Biochemist: The target is a HAD family hydrolase from Sulfolobales.

Its sequence is: MKYAVWIDGVILKIDLTDILYNIYKGTPITDIPITTETFEDWKELLNIRDEIYLLSPYDEKTTKEIVNKLELNFPFISNNGKTKPSKAPYEELFRRTNWDPLNVITIGSSPLDLLSARFYDSRIKVVCIERFRDCSRYSPYLISKDMSSLINSLRRLRKI

The starting minibinder is: MDLEKIMEIAEELVEELIRDEEGEEVREDLREIRRKLRKLYKEGKKEDLKWAVESIIIVAESMDSKRYRRKIDRLEELLEELEEEIERE

This is the structural model for those sequences.
């Protein structure tokens, strides 16, 4: 499997759902709130041995600073003018990687993550971690309460 | 389950969202969802139809958590019934 992992709401302790939707609908917001605070269990993500690409709602400079501070050694897609729920992050991901959407699991925490993936290709498997919001309303491929549960579920499903 | 009722309300909601939305990119995405919704209904793909309706609900709640509440609540009731029917099949 190939993994596309949003940094906000999965690794970073921040819910950007409302502000990113406002940007998507054309509200002129120039400052997306930034944090480097992480969830205590975020490092469980490193148990995934398959390829990981990070997806970031932040511009390249900010994304690099966060990735460096967290010592993440993964390639990333930054915000280059459009981000979730636009399909643009996945368009860029697949352009760069040539990955097959049927072999992709994407990990997010927000309905915008699910919309973004489904706007691009509904065959992408969306995993939702319930950090801030109830995932059950949107029928993701897999729902987990935290990173440990997510990793255990992926092992049980033989995805990792 | 009466998929026609789901379609009636979902099409009304997505048309309403397209009219109310100020952003052209959002309107384009809503038109694409509307097209997929109609196609999935004609093809009888219940699970995919449920996913398309859920996408409409997400957009509606994101645009205004209160304005579309009545249609959202009704769709959610019908989607619960549809999910039960899918599980029996």
């Amino acid at each position: 499997m190939k993994y596309a992992v949003w940094i906000d709401g999965v690794i970073l302790k921040i819910d950007l759902t409302d502000i990113l939707y406002n940007i998507y609908k054309g509200t002129p917001i120039t400052d997306i709130p930034i944090t480097t605070e992480t969830f205590e269990d975020w490092k469980e993500l490193l148990n995934i041995r398959d390829e990981i690409y990070l997806l970031s709602p932040y511009d390249e400079k900010t994304t690099k600073e966060i990735v460096n501070k967290l010592e993440l050694n993964f390639p990333f897609i930054s915000n280059n003018g459009k981000t979730k729920p636009s399909k643009a992050p996945y368009e860029e991901l697949f352009r760069r990687t040539n990955w097959d959407p049927l072999n992709v699991i994407t990990i997010g925490s927000s309905p915008l993550d699910l919309l973004s993936a489904r706007f691009y290709d509904s065959r992408i498997k969306v995993v939702c971690i319930e950090r801030f919001r109830d995932c059950s309303r949107y029928s993701p491929y897999l729902i987990s309460k935290d990173m440990s549960s997510l990793i255990n579920s992926l092992r049980r499903l033989r995805k990792i | 389950m009466d998929l026609e009722k789901i379609m009636e309300i979902a099409e009304e909601l997505v048309e309403e969202l397209i009219r109310d939305e100020e952003g052209e990119e959002v309107r384009e995405d809503l038109r694409e969802i509307r097209r997929k919704l109609r196609k999935l209904y004609k093809e009888g793909k219940k699970e995919d139809l449920k996913w398309a309706v859920e996408s409409i609900i997400i957009v509606a709640e994101s645009m205004d958590s209160k304005r579309y509440r009545r249609k959202i609540d009704r769709l959610e009731e019908l989607l619960e019934e549809l999910e039960e029917e899918i599980e029996r099949e």

Structural biologist: All the structures and binding changes we discuss are computed predictions, not experimental observations.

Biochemist: The first variant changes binder Trp51, which rests against target Arg118, to Asn. Relative to the starting design, our initial reference, is it tighter or looser?

Structural biologist: Tighter, by prediction, so it becomes the reference. Asn51, in helix 3, keeps that contact and hydrogen-bonds to the backbone of target Ser122, although binder Met63 loses contact with target Tyr21. A small amide probably suits this polar spot better than a bulky ring.

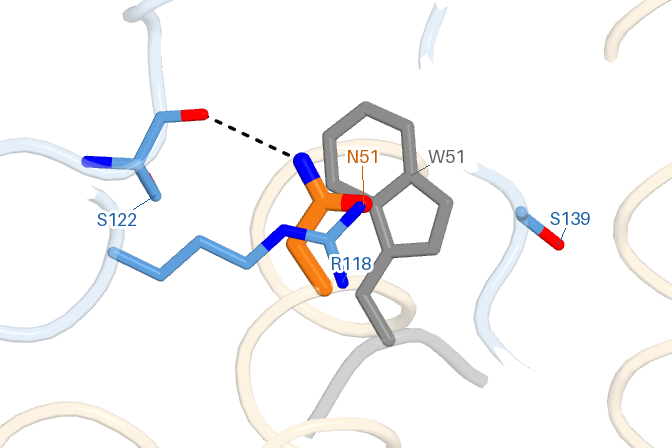
Binder Trp51 to Asn, with the old side chain gray, the new one orange, and target Arg118, Ser122 and Ser139 blue. Throughout, dashed lines are the polar contacts of just the one model drawn; the text follows the consensus of the predictions, so the two can differ.

Biochemist: Binder Glu54 forms a salt bridge with target Arg118 and contacts Tyr138 and Ser139, while Glu76, in helix 4, pairs with target Arg137. Is Glu54 to Trp with Glu76 to Gln likely to hurt?

Structural biologist: No, the predicted interaction stays about the same, and the reference stands. Trp54 lies against target Arg137, Tyr138 and Ser139, and Gln76 hydrogen-bonds to Arg137. These contacts may offset the lost salt bridges.

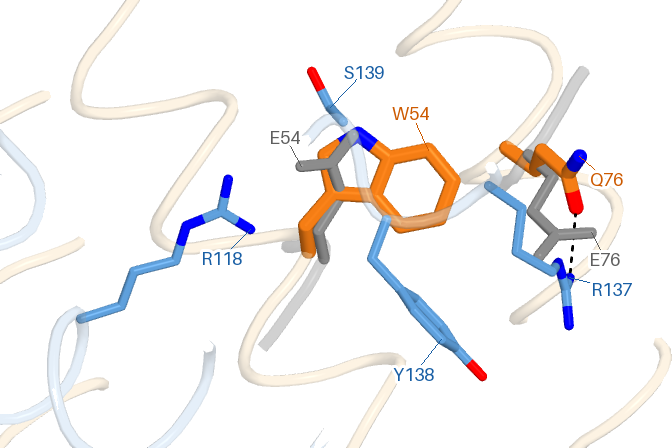
Binder Glu54 to Trp and Glu76 to Gln, with target Arg118, Arg137, Tyr138 and Ser139.

Biochemist: Binder Val59 sits against target Leu115. What is your verdict on Val59 to Ser together with Glu54 to Leu: help, hindrance or neither?

Structural biologist: A predicted hindrance. Leu54 keeps only the contact with target Tyr138, and Ser59 merely grazes target Tyr21, Leu115 and Phe119. A hydroxyl may be a poor cover for that hydrophobic patch, but the two effects aren't separated.

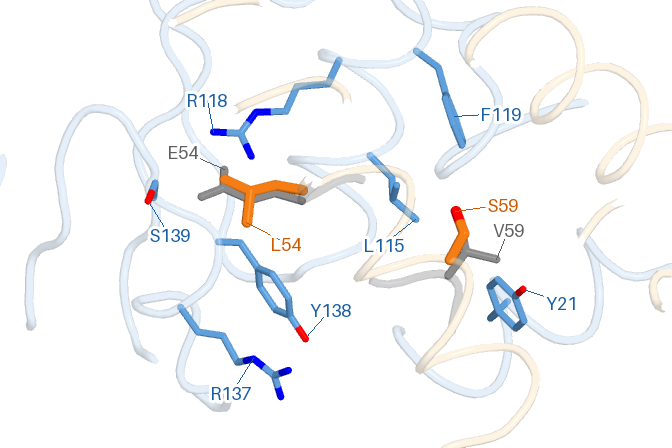
Binder Glu54 to Leu and Val59 to Ser, with target Leu115, Arg118, Phe119 and Tyr138.

Biochemist: Binder Glu25, in helix 2, touches target Tyr24 and forms a salt bridge with Lys82. Binder Ile58 nestles among target Pro111, Leu115 and Tyr138. Would you expect Glu25 to Arg with Ile58 to Lys to destabilise the complex?

Structural biologist: Yes, it is predicted to be less stable. The binder can't be placed reliably, so its new contacts are unknown. Positive charge beside target Lys82, or within a hydrophobic patch, could be costly.

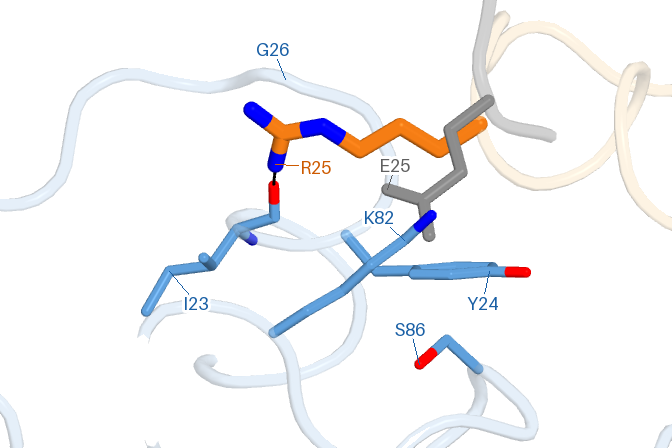
Binder Glu25 to Arg, with target Tyr24, Lys82 and Ser86.

Biochemist: Gly23, in a binder loop, just brushes target Lys25. How does binding shift, if at all, with Gly23 to Asn?

Structural biologist: It shifts downward in the prediction, and the binding geometry is uncertain. The loop may need glycine's backbone freedom, but there are no contacts to explain the result.

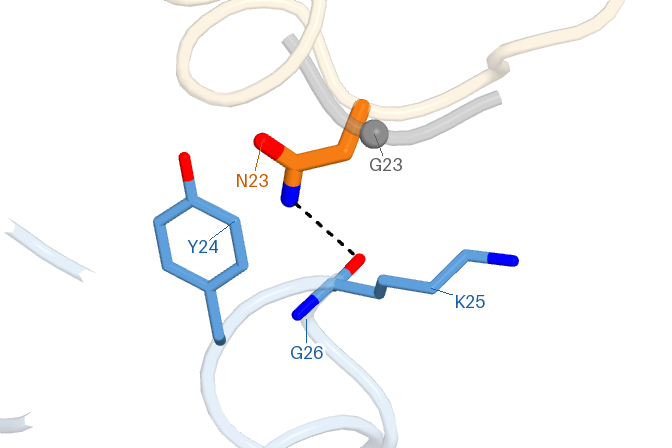
Binder Gly23 to Asn, with target Tyr24, Lys25 and Gly26.

Biochemist: Binder Lys50 hardly reaches target Ser139, and Asn51 bonds to the backbone of target Ser122. With Lys50 to Tyr and Asn51 to Leu, would binding suffer?

Structural biologist: Yes, modelled binding suffers. Tyr50 hydrogen-bonds to target Ser139, but Leu51 only skims target Arg118, Ser122 and Ser139. Leucine's side chain can't hydrogen-bond, and that loss may outweigh anything the tyrosine adds.

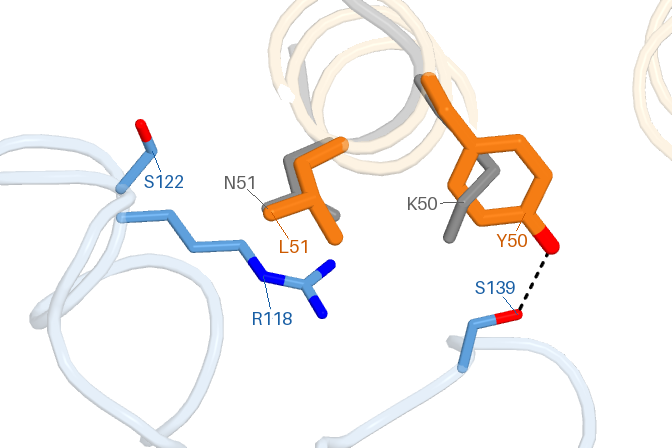
Binder Lys50 to Tyr and Asn51 to Leu, with target Arg118, Ser122 and Ser139.

Biochemist: Binder loop residue Glu21 lightly touches target Tyr21 and Lys25. Binder Glu61 pairs with target Arg137 and hydrogen-bonds to Tyr138. Is the variant with Glu21 to Gln and Glu61 to Gly tighter or looser than the reference?

Structural biologist: Looser, as computed, with no dependable picture of the complex. Glycine might weaken helix 3, though neither replacement is tested alone.

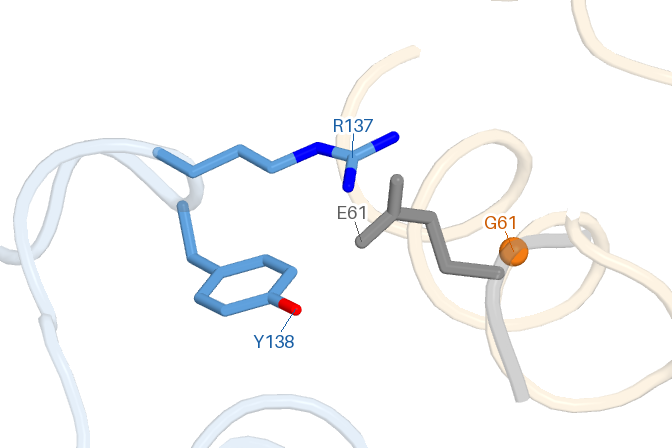
Binder Glu61 to Gly, with target Arg137 and Tyr138.

Biochemist: Back to binder Glu25, the partner of target Lys82. Is Glu25 to Arg alone likely to hurt the interaction?

Structural biologist: Yes, it is predicted to hurt. Arg25 still lies against target Tyr24 and Lys82 and hydrogen-bonds to the backbone of Gly81. However, a salt bridge gives way to neighbouring positive charges, and their repulsion is the likely cost.

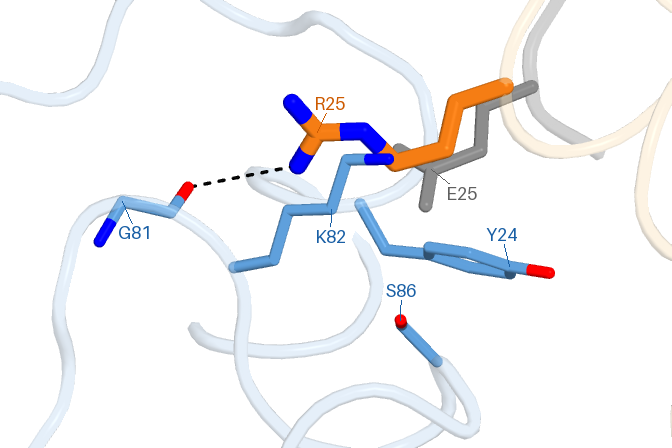
Binder Glu25 to Arg, with target Tyr24, Gly81, Lys82 and Ser86.

Biochemist: Next door, binder Val26 leans on target Tyr24 and Lys25. Is Val26 to Arg a help, a hindrance or neither?

Structural biologist: A hindrance, the prediction says, and it leaves the binder's placement unsettled. A long, positive side chain plausibly fits badly where compact valine meets a tyrosine and a lysine.

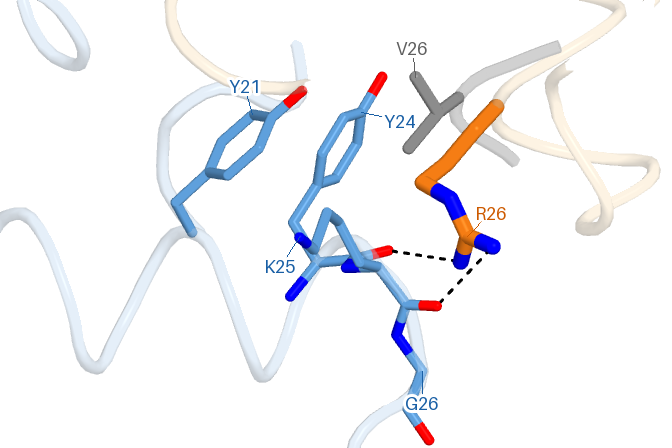
Binder Val26 to Arg, with target Tyr21, Tyr24 and Lys25.

Biochemist: Binder Ala52 has no lasting target contact, while Glu61 engages target Arg137 and Tyr138. Would Ala52 to Asp with Glu61 to Val destabilise the complex?

Structural biologist: No, it is predicted to be far more stable, and this becomes the reference. Asp52 only grazes target Arg118 and Ser122, as Val61 does target Arg137 and Tyr138. Binder Lys36 gains a hydrogen bond to the backbone of target Arg118, and binder Arg69 no longer sits near the like-charged target Arg137. Those indirect changes, or an acid near Arg118, may help, but the direct contacts don't explain so large a gain, and neither replacement can claim it alone.

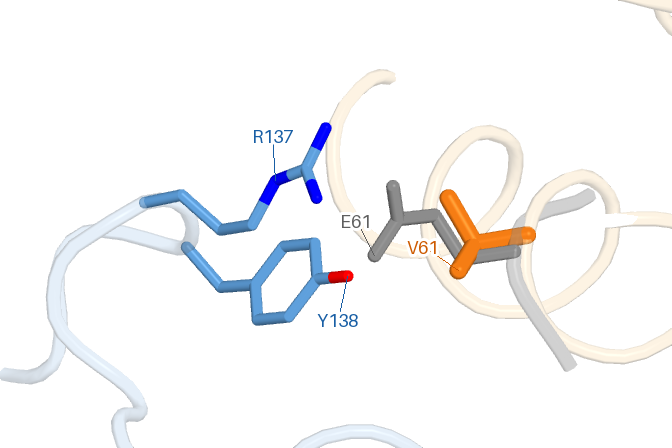
Binder Glu61 to Val, with target Arg137 and Tyr138.

Biochemist: Binder Asn51 now hydrogen-bonds to both target Arg118 and the Ser122 backbone. How does binding shift with Asn51 to Asp?

Structural biologist: Predicted binding falls sharply, and no reliable arrangement emerges. Aspartate has nearly the same shape but can't donate a hydrogen bond, which the target backbone may require. It also puts another negative charge beside binder Asp52.

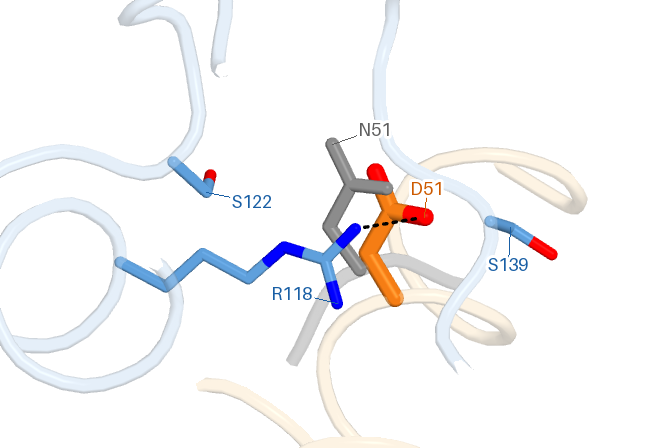
Binder Asn51 to Asp, with target Arg118, Ser122 and Ser139.

Biochemist: In this reference, binder Lys50 hydrogen-bonds to target Ser139, and Ile58 covers target Pro111, Leu115 and Tyr138. Would binding suffer with Lys50 to Arg and Ile58 to Val?

Structural biologist: Yes, it is expected to suffer badly. Arg50 finds no stable partner, Val58 no longer reaches target Pro111, and binder Glu54 loses its contact with target Tyr138. Thinner hydrophobic packing and the missing hydrogen bond may both contribute.

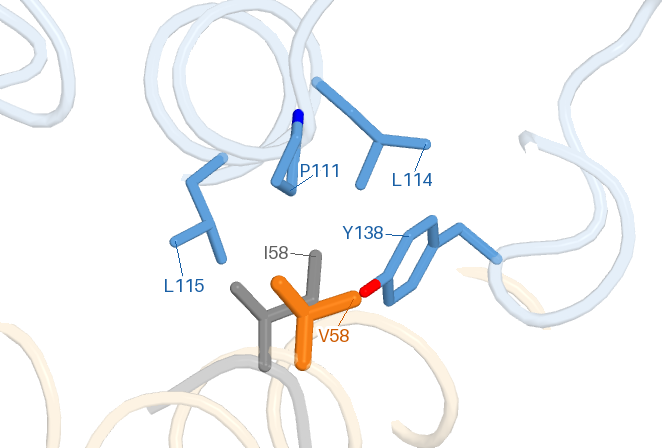
Binder Ile58 to Val, with target Pro111, Leu114, Leu115 and Tyr138.

Biochemist: Binder Ser55, in helix 3, makes glancing contact with target Leu115 and Arg118. Does Ser55 to Glu give a tighter or a looser binder?

Structural biologist: A much looser one, by prediction, with no trustworthy bound structure. An acid near arginine sounds attractive, but there may be too little room, or the charge may be buried against the leucine.

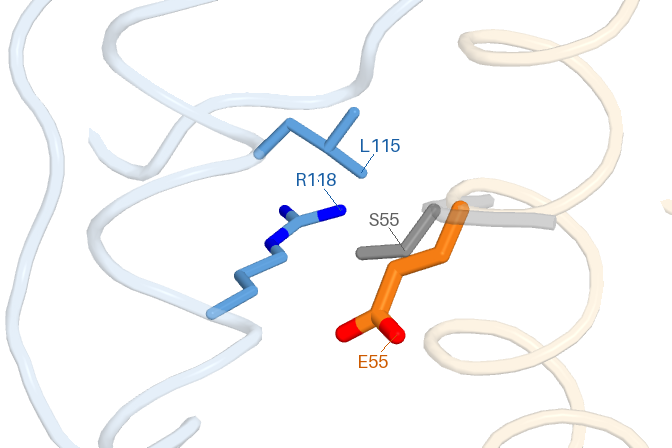
Binder Ser55 to Glu, with target Leu115 and Arg118.

Biochemist: Binder Val26 still rests on target Tyr24 and Lys25. Is Val26 to Tyr likely to hurt?

Structural biologist: Yes, the computed interaction is far weaker. Where the binder sits is unclear, but together with the arginine result, this suggests that large side chains don't fit here.

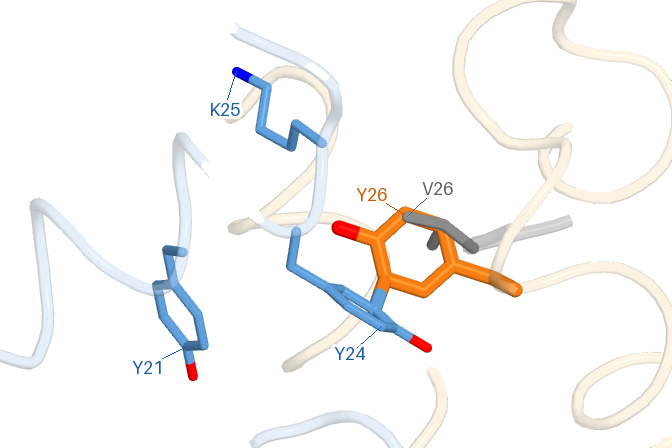
Binder Val26 to Tyr, with target Tyr21, Tyr24 and Lys25.

Biochemist: Binder Ser62, in helix 3, touches target Tyr21. What is your verdict on Ser62 to Phe?

Structural biologist: A help, as modelled, and it is carried into the reference. Phe62 keeps target Tyr21 and also reaches Thr17 and Leu112. The ring probably covers nonpolar surface that serine is too small to bury.

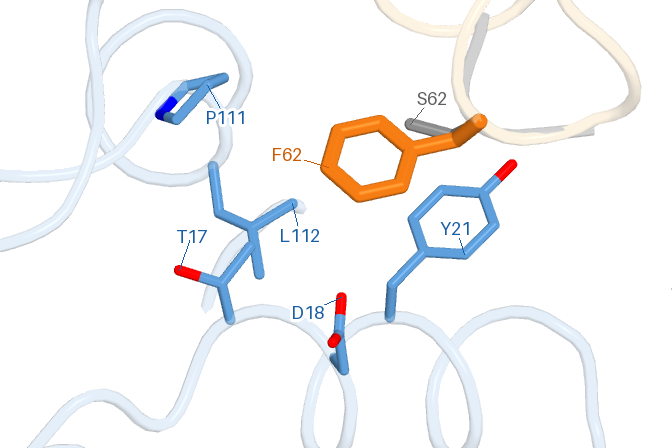
Binder Ser62 to Phe, with target Thr17, Tyr21 and Leu112.

Biochemist: Binder Glu21 brushes target Lys25, and Leu40, in helix 2, just reaches target Ser122. Would you expect Glu21 to Ser with Leu40 to Ile to destabilise the complex?

Structural biologist: Yes, predicted stability drops. Neither new residue holds a target contact. Binder Glu25 gains a hydrogen bond to target Ser86 and Phe62 reaches target Pro111, but binder Lys36 loses its bond to the backbone of target Arg118. That loss may count for more, though the cause is uncertain.

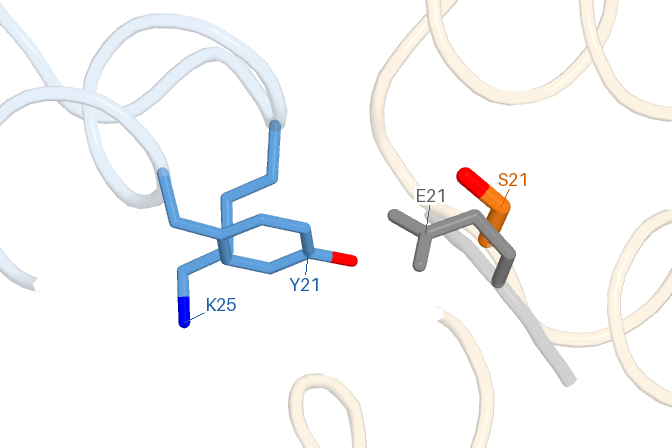
Binder Glu21 to Ser, with target Tyr21 and Lys25.

Biochemist: Binder Glu54 engages target Arg118, Tyr138 and Ser139, whereas binder Ala60 has no consistent contact. How does binding shift, if at all, with Glu54 to Ser and Ala60 to Gly?

Structural biologist: It hardly shifts in the prediction, so the reference stays. Ser54 loses the salt bridge but touches target Tyr138 and bonds to its backbone, while Gly60 remains uninvolved. Binder Ile57 and Ile58 gain contacts with target Tyr138 and Leu114, respectively, and binder Lys50 touches target Ser139 without its hydrogen bond. Gains and losses seem to balance.

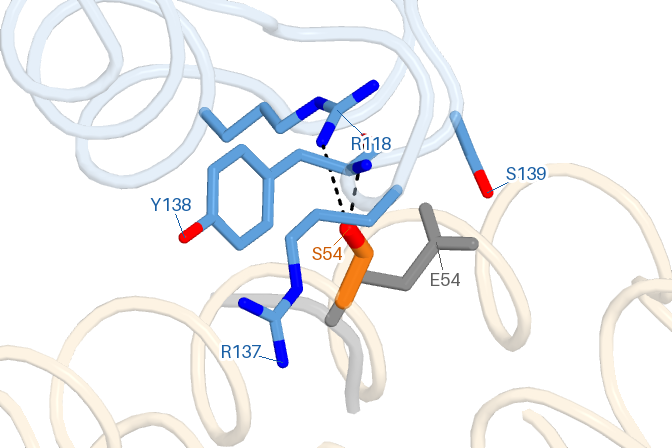
Binder Glu54 to Ser, with target Arg118, Tyr138 and Ser139.

Biochemist: Binder Val26 contacts target Tyr24 and Lys25, and Asp52 skims target Arg118 and Ser122. With Val26 to Thr and Asp52 to Leu, would binding suffer?

Structural biologist: Yes, predicted binding suffers greatly. Thr26 keeps only target Tyr24, and Leu52 has no lasting contact. Binder Lys36 and Asn51 lose their existing hydrogen bonds to target Arg118, and binder Asp29 leaves target Phe119. New links form from binder Glu32 to target Lys87, from the Asn51 backbone to target Arg118, and from Phe62 to target Pro111, but apparently don't compensate. Either replacement could be responsible, or both.

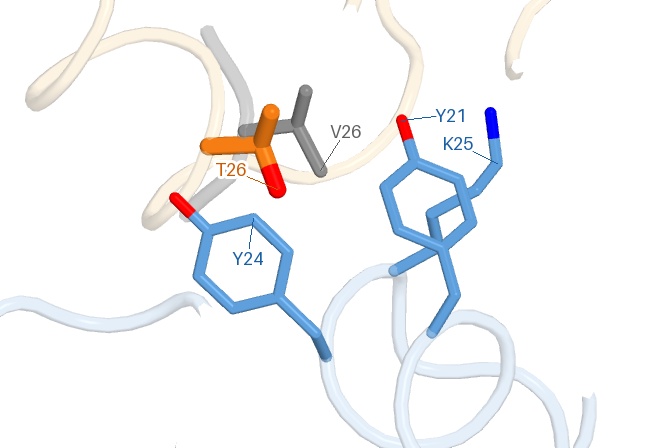
Binder Val26 to Thr, with target Tyr21, Tyr24 and Lys25.

Biochemist: Which design is best overall?

Structural biologist: The one carrying Trp51 to Asn, Ala52 to Asp, Glu61 to Val and Ser62 to Phe. It is predicted to bind far better than the start, and its interface is modelled with confidence.

Its sequence is: MDLEKIMEIAEELVEELIRDEEGEEVREDLREIRRKLRKLYKEGKKEDLKNDVESIIIVAVFMDSKRYRRKIDRLEELLEELEEEIERE

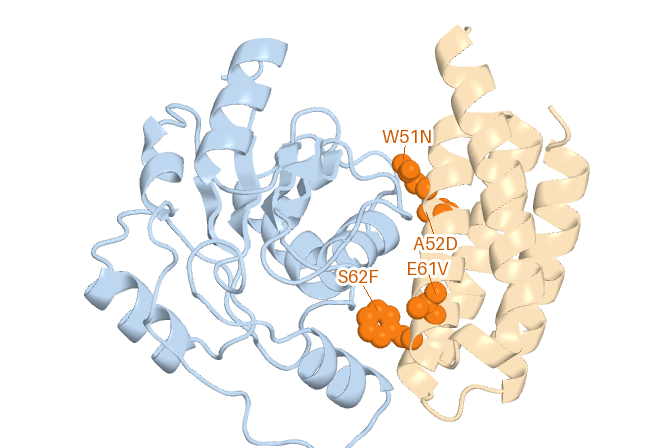
The whole final complex, with the target pale blue, the binder pale orange, and side chains that differ from the start as orange spheres.

Biochemist: So what does this target want from a binder?

Structural biologist: The predictions favour a hydrophobic centre: binder Ile58 and Val59 on target Leu115, Ile33 on target Phe119, and an aromatic ring at binder position 62 against target Thr17, Tyr21 and Leu112. In helix 2, they favour compact Val26 against target Tyr24 and an acid at position 25 near target Lys82.

Around target Arg118 and Ser122, they favour hydrogen bonds from binder Lys36 and a neutral amide at position 51. Binder Asp52 and Val61 are supported only as a pair. Position 54 looks more forgiving, since tryptophan and serine each appear in variants that hold level.

They argue against arginine at binder position 25, large side chains at 26, an acid at 51 or 55, and asparagine in place of Gly23. Shorter or more polar side chains at 58 and 59 also look unfavourable, although that evidence comes only from paired replacements.